The target is a DUF4911 domain-containing protein.

Target sequence: MKSYEYIISTDKYNIDFINKVVEAYEGLAIIRTLDRKEGLIKLLTNTYFIDDINLLIDKFRKNGIDMKILEERVWKGEL

Starting nanobody, numbered sequentially along the chain: QVQLVESGGGMVQPGGSLRLSCAASGFTFRLSAISWVRRAPGKGPEWVSTIYSFSGQTDYADSVKGRFTISRDNAKNTLYLQMNSLKPEDTALYYCAKISYEGARKQYYWGQGTQVTVSS

Computed backbone of the complex, before any changes:
């Protein structure tokens, strides 16, 4: 089991809502804001949850929350 | 190391079509967003289109919507741009481009570009 990260662009005004929704799924993932003004966030999870995260991102999109995945990868250990 | 190599440019009359290709290596292509950017003579770079990882979501500049189609073949590590209904204002050097993220730090990669010329 390895840590996995998504680099995501979203509307900056949705960041707090996205954080709140992800927190409701305890142990699934954590969100870090990389650049609030540009709407850039990192989602950190593990390889067991990739399918669950992809479904969650799709649900955000279907509800009008823009979620553009810029990069995804096994986490290299850098914060 | 990241390498991006564009091809498929050429001369075409207005209303014509071209398909550009970008061969990618040195990164996990299927897991990365990748873009087409163009530079017209005497102008700065203009974003054209992006294709994202996961669902194949795409975005286009307003000036090319309905005429250009971005696509990717993850098995071949190749990005495409199908350009239809070409106009003289589409004349530019076209590059594929990628941004890599290390935390908040951004690293930009570009190819050498392929020239597209649309003229009568």
């Amino acid at each position: 089991m390895k840590s996995y990260e998504y680099i995501i662009s979203t509307d900056k005004y949705n960041i707090d809502f996205i954080n709140k929704v992800v927190e409701a799924y305890e142990g699934l993932a954590i969100i870090r804001t990389l650049d609030r003004k540009e709407g850039l966030i990192k989602l950190l999870t593990n390889t067991y949850f990739i399918d669950d995260i992809n479904l969650l991102i799709d649900k955000f999109r279907k509800n009008g929350i823009d979620m553009k995945i810029l990069e995804e990868r096994v986490w290299k250990g850098e914060l | 190391q990241v390498q991006l190599v564009e091809s498929g440019g050429g001369m075409v009359q207005p209303g014509g079509s071209l398909r550009l290709s970008c061969a990618a290596s040195g990164f996990t292509f299927r897991l990365s967003a990748i873009s087409w950017v163009r530079r017209a003579p005497g102008k700065g770079p203009e974003w054209v289109s992006t294709i994202y990882s996961f669902s194949g979501q795409t975005d286009y500049a307003d000036s090319v919507k309905g005429r250009f189609t971005i696509s990717r073949d993850n098995a071949k590590n190749t990005l495409y741009l199908q350009m239809n209904s070409l106009k003289p204002e589409d004349t530019a050097l076209y590059y594929c481009a990628k941004i890599s993220y290390e935390g908040a730090r951004k690293q930009y990669y570009w190819g050498q570009g392929t020239q597209v010329t649309v003229s009568s």

All structures and binding outcomes here, however plausible, are computed predictions rather than measurements.

How does the variant with I to M at position 34 and S to G at position 55 compare with the starting nanobody in affinity?

Prediction: It outperforms the start and becomes the parent, the design that subsequent substitutions build on. In CDR2, binder S55 hydrogen-bonds to target R61, which G55 only grazes. Binder position 34 makes no lasting contact either way, so the contacts do not explain the gain.

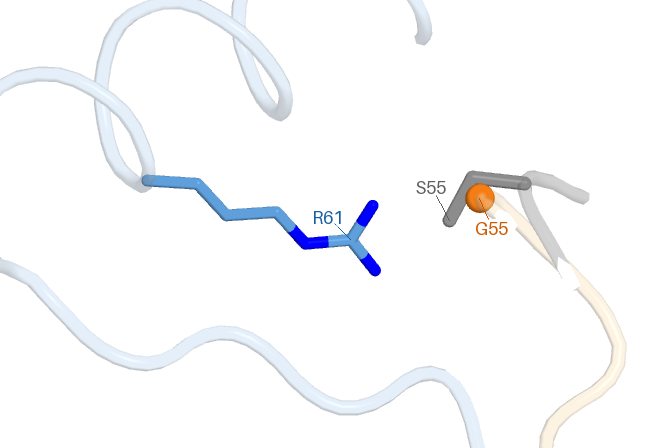
S to G at position 55 beside target R61, with the old side chain gray, the new one orange and target residues blue. Throughout, dashed lines are the polar contacts of just the one model drawn; a bond that most other predictions lack is treated as absent in the text.

Would the nanobody bind better or worse after Y to Q at position 101 and A to F at position 104?

Prediction: Far worse, with no reliable bound position. In the parent's CDR3, Y101 rests against target I7, L40 and L70, and binder A104 against target L34. Polar glutamine may suit this hydrophobic patch poorly, or phenylalanine may crowd it.

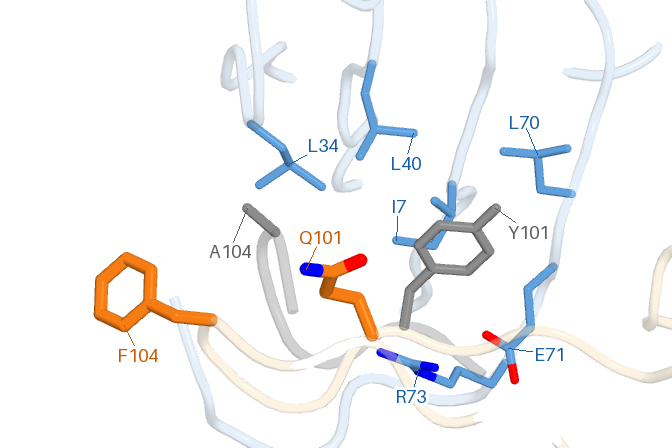
The substitutions at positions 101 and 104, overlaid on the parent's pose near target I7, L34, L40 and L70.

Does combining Y to R at position 52, S to I at position 100, A to G at position 104 and K to P at position 106 strengthen, weaken or preserve binding?

Prediction: It weakens binding greatly and leaves the placement uncertain. Binder Y52 lies against target K68 and L70, where arginine could meet charge repulsion. Proline also cannot keep binder K106's salt bridge to target E38. No single cause is isolated.

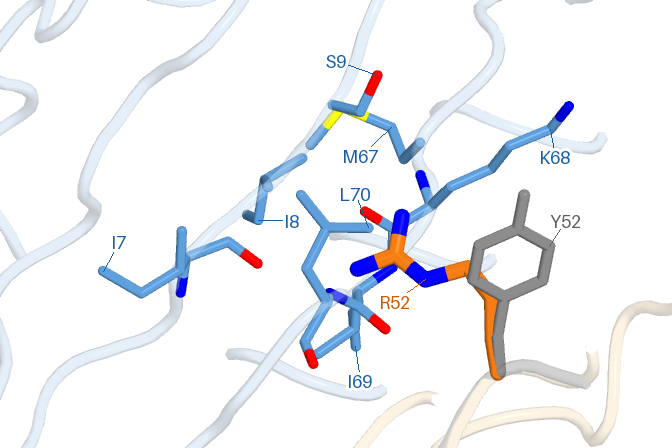
Y to R at position 52, overlaid on the parent's pose near target K68, I69 and L70.

Do S to Y at position 53 and D to N at position 59 leave binding unchanged?

Prediction: No, binding drops sharply, and no dependable complex emerges. Binder S53 sits close to target I69 and E72, perhaps without room for a ring. Neutral asparagine also gives up binder D59's salt bridge to target K68.

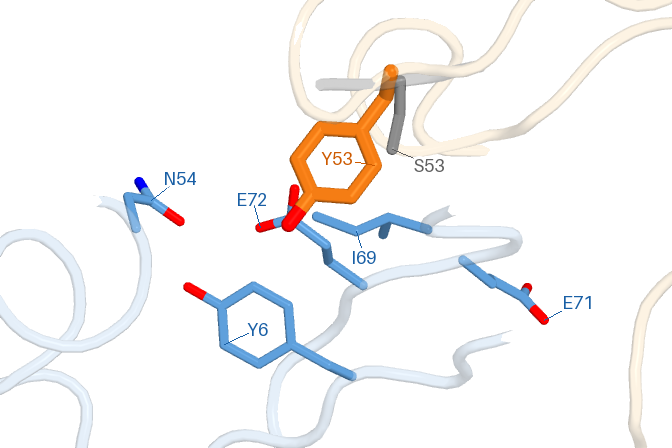
S to Y at position 53, overlaid on the parent's pose near target I69 and E72.

What is the impact on binding strength of D to E at position 59 and G to F at position 103?

Prediction: Strength decreases greatly, and the bound geometry is unclear. Glutamate keeps the charge that pairs with target K68, but may be too long. Binder G103 just brushes target L34, and phenylalanine could crowd that spot or distort the loop.

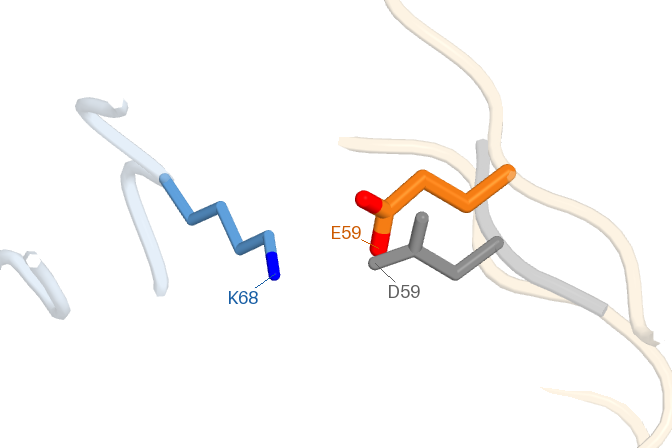
D to E at position 59, with target K68.

What happens to binding with F to Y at position 54, I to G at position 99 and A to P at position 104?

Prediction: It gets much weaker, with no trustworthy arrangement. Binder F54 lies against target I69 and helix residues N54, I57, D58 and R61. Tyrosine adds only a hydroxyl, whereas glycine and proline change backbone flexibility and may reshape CDR3 near target E71 and L34.

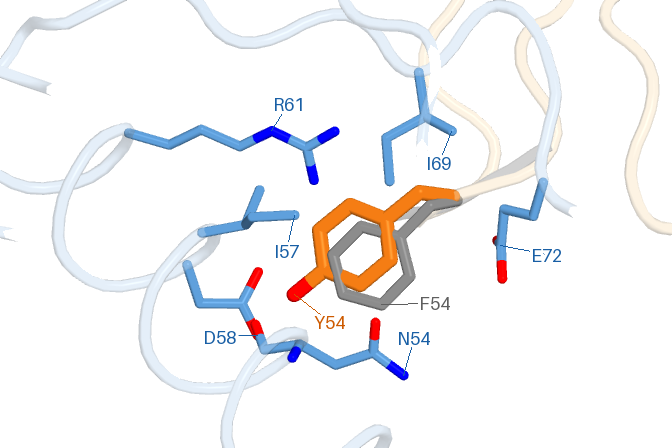
F to Y at position 54, overlaid on the parent's pose near target N54, I57, D58 and R61.

How does the variant with L to F at position 31, F to Y at position 54, E to N at position 102 and R to N at position 105 compare with the parent in affinity?

Prediction: It far outperforms the parent and replaces it. In CDR1, binder F31 keeps the backbone hydrogen bond to target E72 and extends its packing to target Y4, R73 and V74. Binder Y54 gains a hydrogen bond to target D58, suggesting that the previous variant suffers from its CDR3 changes.

Binder N102 gives up a salt bridge to target K76 but removes a negative charge near target E78, while binder position 105 has no persistent contact. The aromatic gains are plausible contributors, though neither is tested alone.

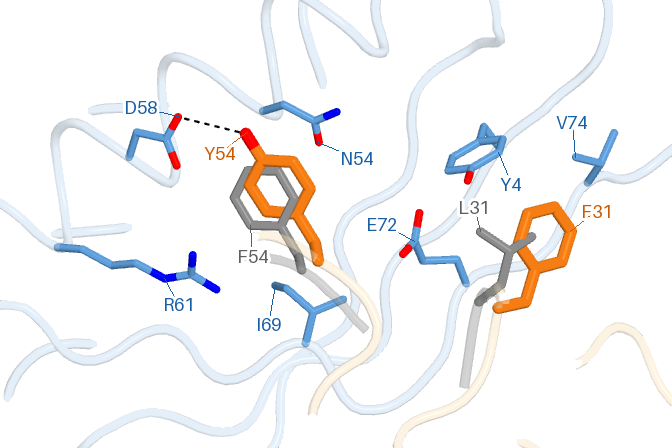
F to Y at position 54 and L to F at position 31, with target Y4, D58, E72 and V74.

Would binding be better or worse after Y to T at position 101 and G to W at position 103?

Prediction: Much worse, and the nanobody cannot be placed reliably. Threonine probably cannot span target I7, L40 and L70 as tyrosine does, and tryptophan may not fit beside target L34.

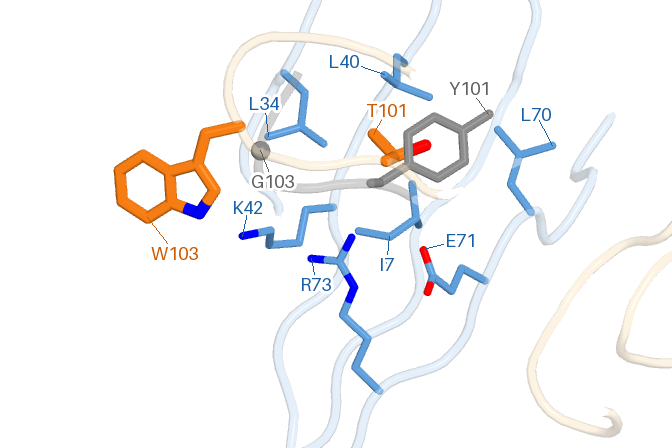
The substitutions at positions 101 and 103, with target I7, L34, L40 and L70.

Do F to N at position 31 and Y to I at position 52 strengthen, weaken or preserve binding?

Prediction: They weaken it severely, leaving the complex ill defined. Binder F31 covers target Y4 and E72 through V74, and binder Y52 covers target K68 through L70. Smaller side chains likely cover these strands less well.

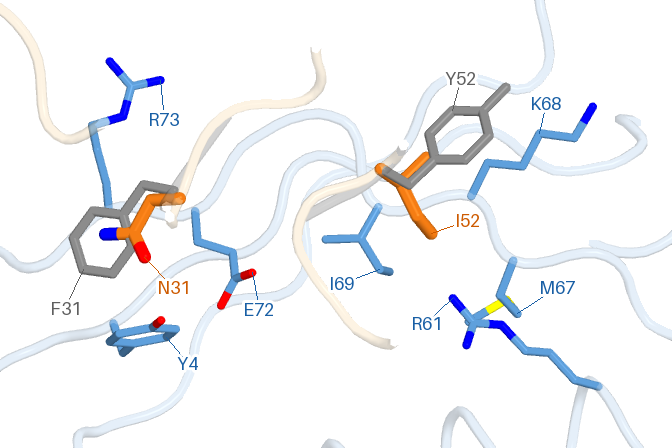
The substitutions at positions 31 and 52, overlaid on the parent's pose near target Y4, K68, I69 and E72.

Is binding unchanged by F to Q at position 31, Y to L at position 54, Y to H at position 101 and G to V at position 103?

Prediction: No, it falls steeply, without a credible bound structure. Three aromatic contacts change together, and the hydroxyl that bonds to target D58 disappears. Their separate costs remain unknown.

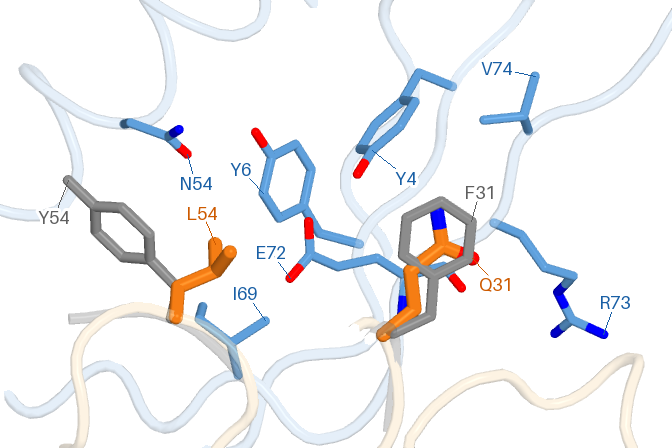
The substitutions at positions 54 and 31, overlaid on the parent's pose near target Y4, N54, I69 and V74.

How do S to F at position 32, S to A at position 53 and Q to K at position 107 affect binding strength?

Prediction: Strength increases, and this variant becomes the parent. Binder S32 only skims target L70, whereas F32 leans on target E71, against which binder Y101 stops packing. Binder A53 loses serine's side-chain hydrogen bonds but keeps the backbone bond to target I69 and nestles against that residue. Binder position 107 has no stable contact. The added packing may outweigh the lost polar bonds.

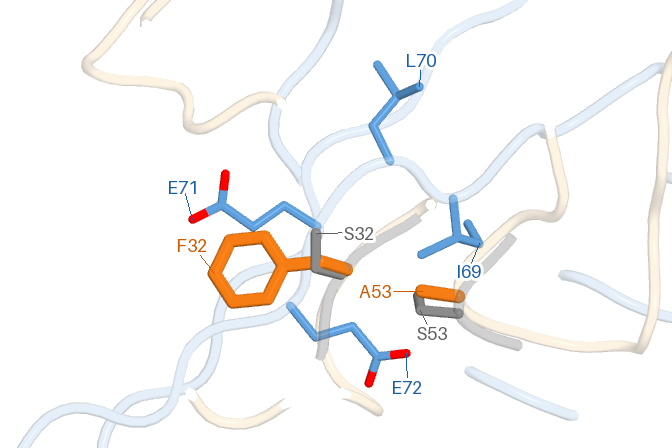
S to A at position 53 and S to F at position 32, with target I69 through E72.

What happens to binding with Y to A at position 101 and G to S at position 103?

Prediction: It gets weaker. Binder A101 retains contact with target L70 and the backbone hydrogen bond to target E71, but no longer reaches target I7 or L40. Binder S103 grazes target L34, while binder A104 loses its packing there. Reduced hydrophobic coverage is a likely cause. Since this loss is milder, the bulky neighbors accompanying earlier Y101 substitutions may add to their cost.

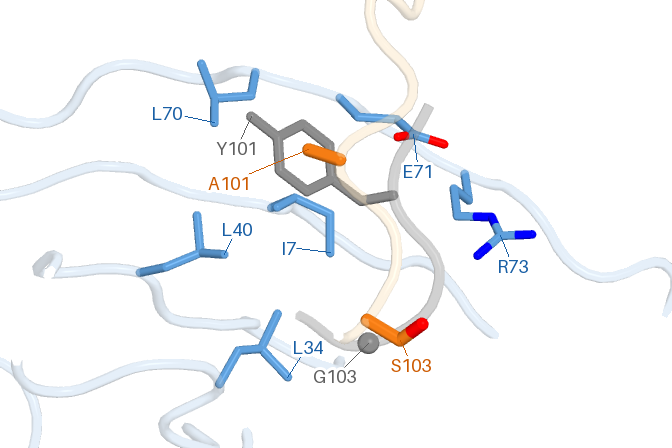
Y to A at position 101 and G to S at position 103, with target I7, L34, L40 and L70.

How does the variant with A to Y at position 33, Y to Q at position 54, Q to H at position 57 and I to Y at position 99 compare with the parent in affinity?

Prediction: It falls far short, with its placement in doubt. Binder A33 pairs backbone to backbone with target L70, probably leaving little space for tyrosine. Hydrogen bonds from binder Y54 to target D58, and from binder Q57 to target R61 and D66, are also at risk.

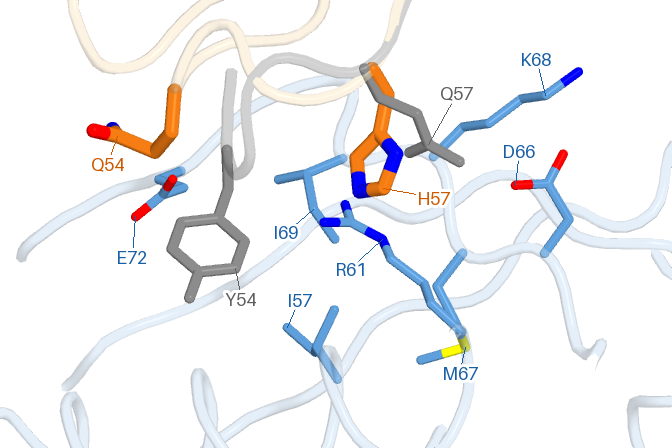
The substitutions at positions 54 and 57, overlaid on the parent's pose near target I57, R61 and D66.

Would the nanobody bind better or worse after Y to N at position 52 and Y to F at position 54?

Prediction: Far worse, apparently, and no clear binding mode appears. Asparagine offers less surface to target K68 through L70, and phenylalanine lacks the hydroxyl for target D58. Either loss could matter.

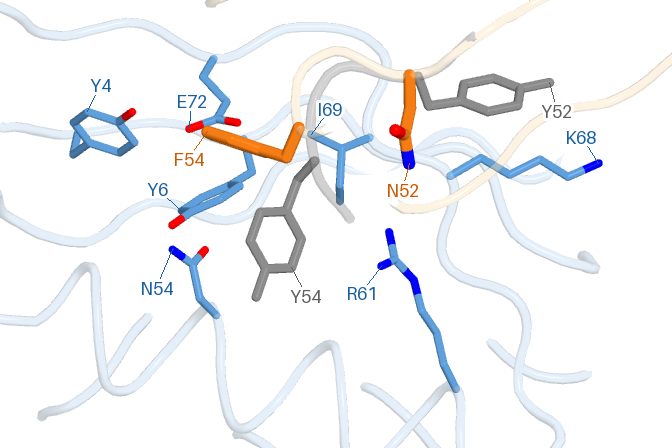
The substitutions at positions 52 and 54, overlaid on the parent's pose near target N54, R61, K68 and I69.

Do F to L at position 31 and Q to R at position 57 strengthen, weaken or preserve binding?

Prediction: They weaken it greatly, and the orientation is uncertain. Leucine may forfeit binder F31's contact with target V74. Binder Q57 hydrogen-bonds to target R61 and D66, and although arginine could suit the aspartate, R61 may repel it.

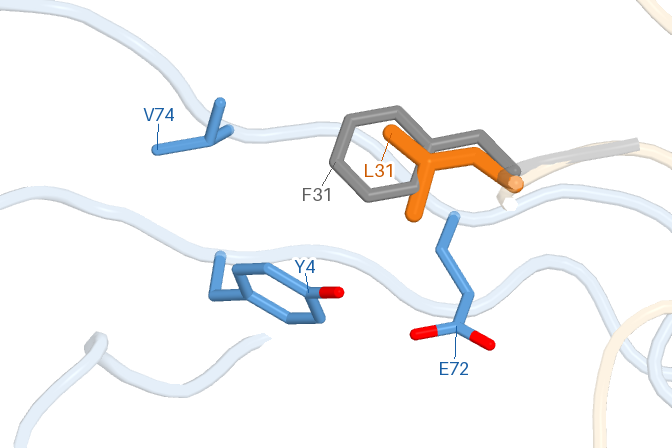
F to L at position 31, overlaid on the parent's pose near target Y4, E72 and V74.

What is the impact on binding strength of F to Y at position 31, Y to L at position 54 and G to I at position 55?

Prediction: Strength decreases sharply, and the nanobody shifts on the target. Binder Y31 holds target E72 but loses V74, and binder L54 keeps target N54, I57 and I69 but loses the hydrogen bonds to D58 and R61. Binder I55 now presses on target R61, while binder A104 loses its packing against target L34. The new contact apparently cannot offset these losses.

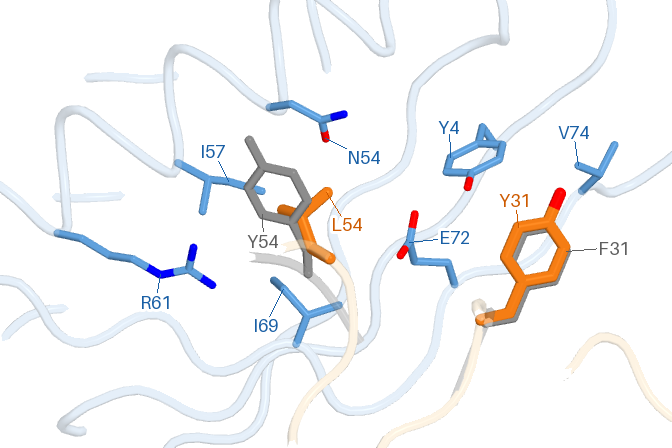
The substitutions at positions 54 and 31, with target N54, I57, I69, E72 and V74.

What happens to binding with A to P at position 53 and Y to F at position 54?

Prediction: It gets much weaker. Binder P53 still touches target I69 but loses the backbone hydrogen bond, consistent with proline's missing amide hydrogen. Binder F54 loses the hydrogen bonds to target D58 and R61, and binder Y52 no longer rests on target I69. Both substitutions plausibly loosen CDR2.

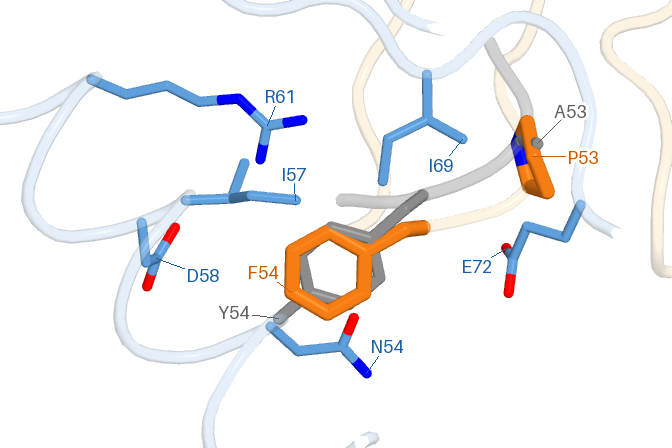
The substitutions at positions 53 and 54, with target N54, D58, R61 and I69.

The best design overall is: QVQLVESGGGMVQPGGSLRLSCAASGFTFRFFAMSWVRRAPGKGPEWVSTIYAYGGQTDYADSVKGRFTISRDNAKNTLYLQMNSLKPEDTALYYCAKISYNGANKKYYWGQGTQVTVSS

It carries F31, F32, M34, A53, Y54, G55, N102, N105 and K107 as its substitutions. It is predicted to bind far better than the start, with moderate confidence in the modelled interface.

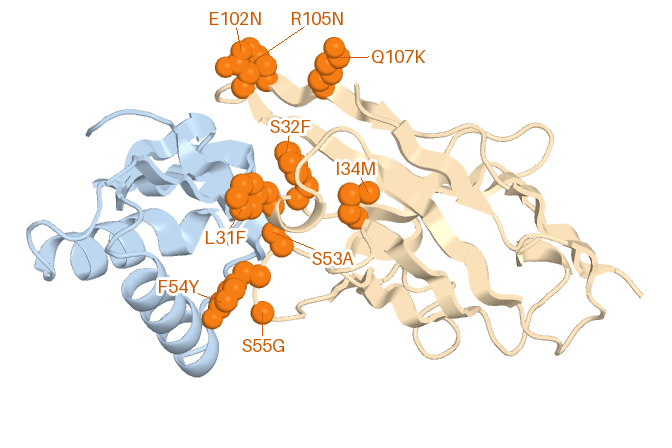
The final complex, with the target pale blue, the binder pale orange and side chains that differ from the start as orange spheres.

The predictions favor a binder that follows the target strand from I69 to E72, making backbone hydrogen bonds through binder positions 31, 33, 53 and 101. Alanine suits the close approaches at 33 and 53. Aromatic binder residues supply the surrounding packing: F31 on target E72 and V74, F32 on target E71, Y52 on target K68 through L70, and Y101 on the target's hydrophobic I7, L40 and L70.

They also favor specific polar partners, namely binder Y54 with its hydroxyl for target D58, binder Q57 for target R61 and D66, and binder D59 for target K68. They disfavor removing the rings, adding bulk at binder positions 33, 53, 55, 103 or 104, putting proline in the contact loops, and placing arginine near target R61 or K68. Because every variant combines substitutions, each preference at a single position remains an inference.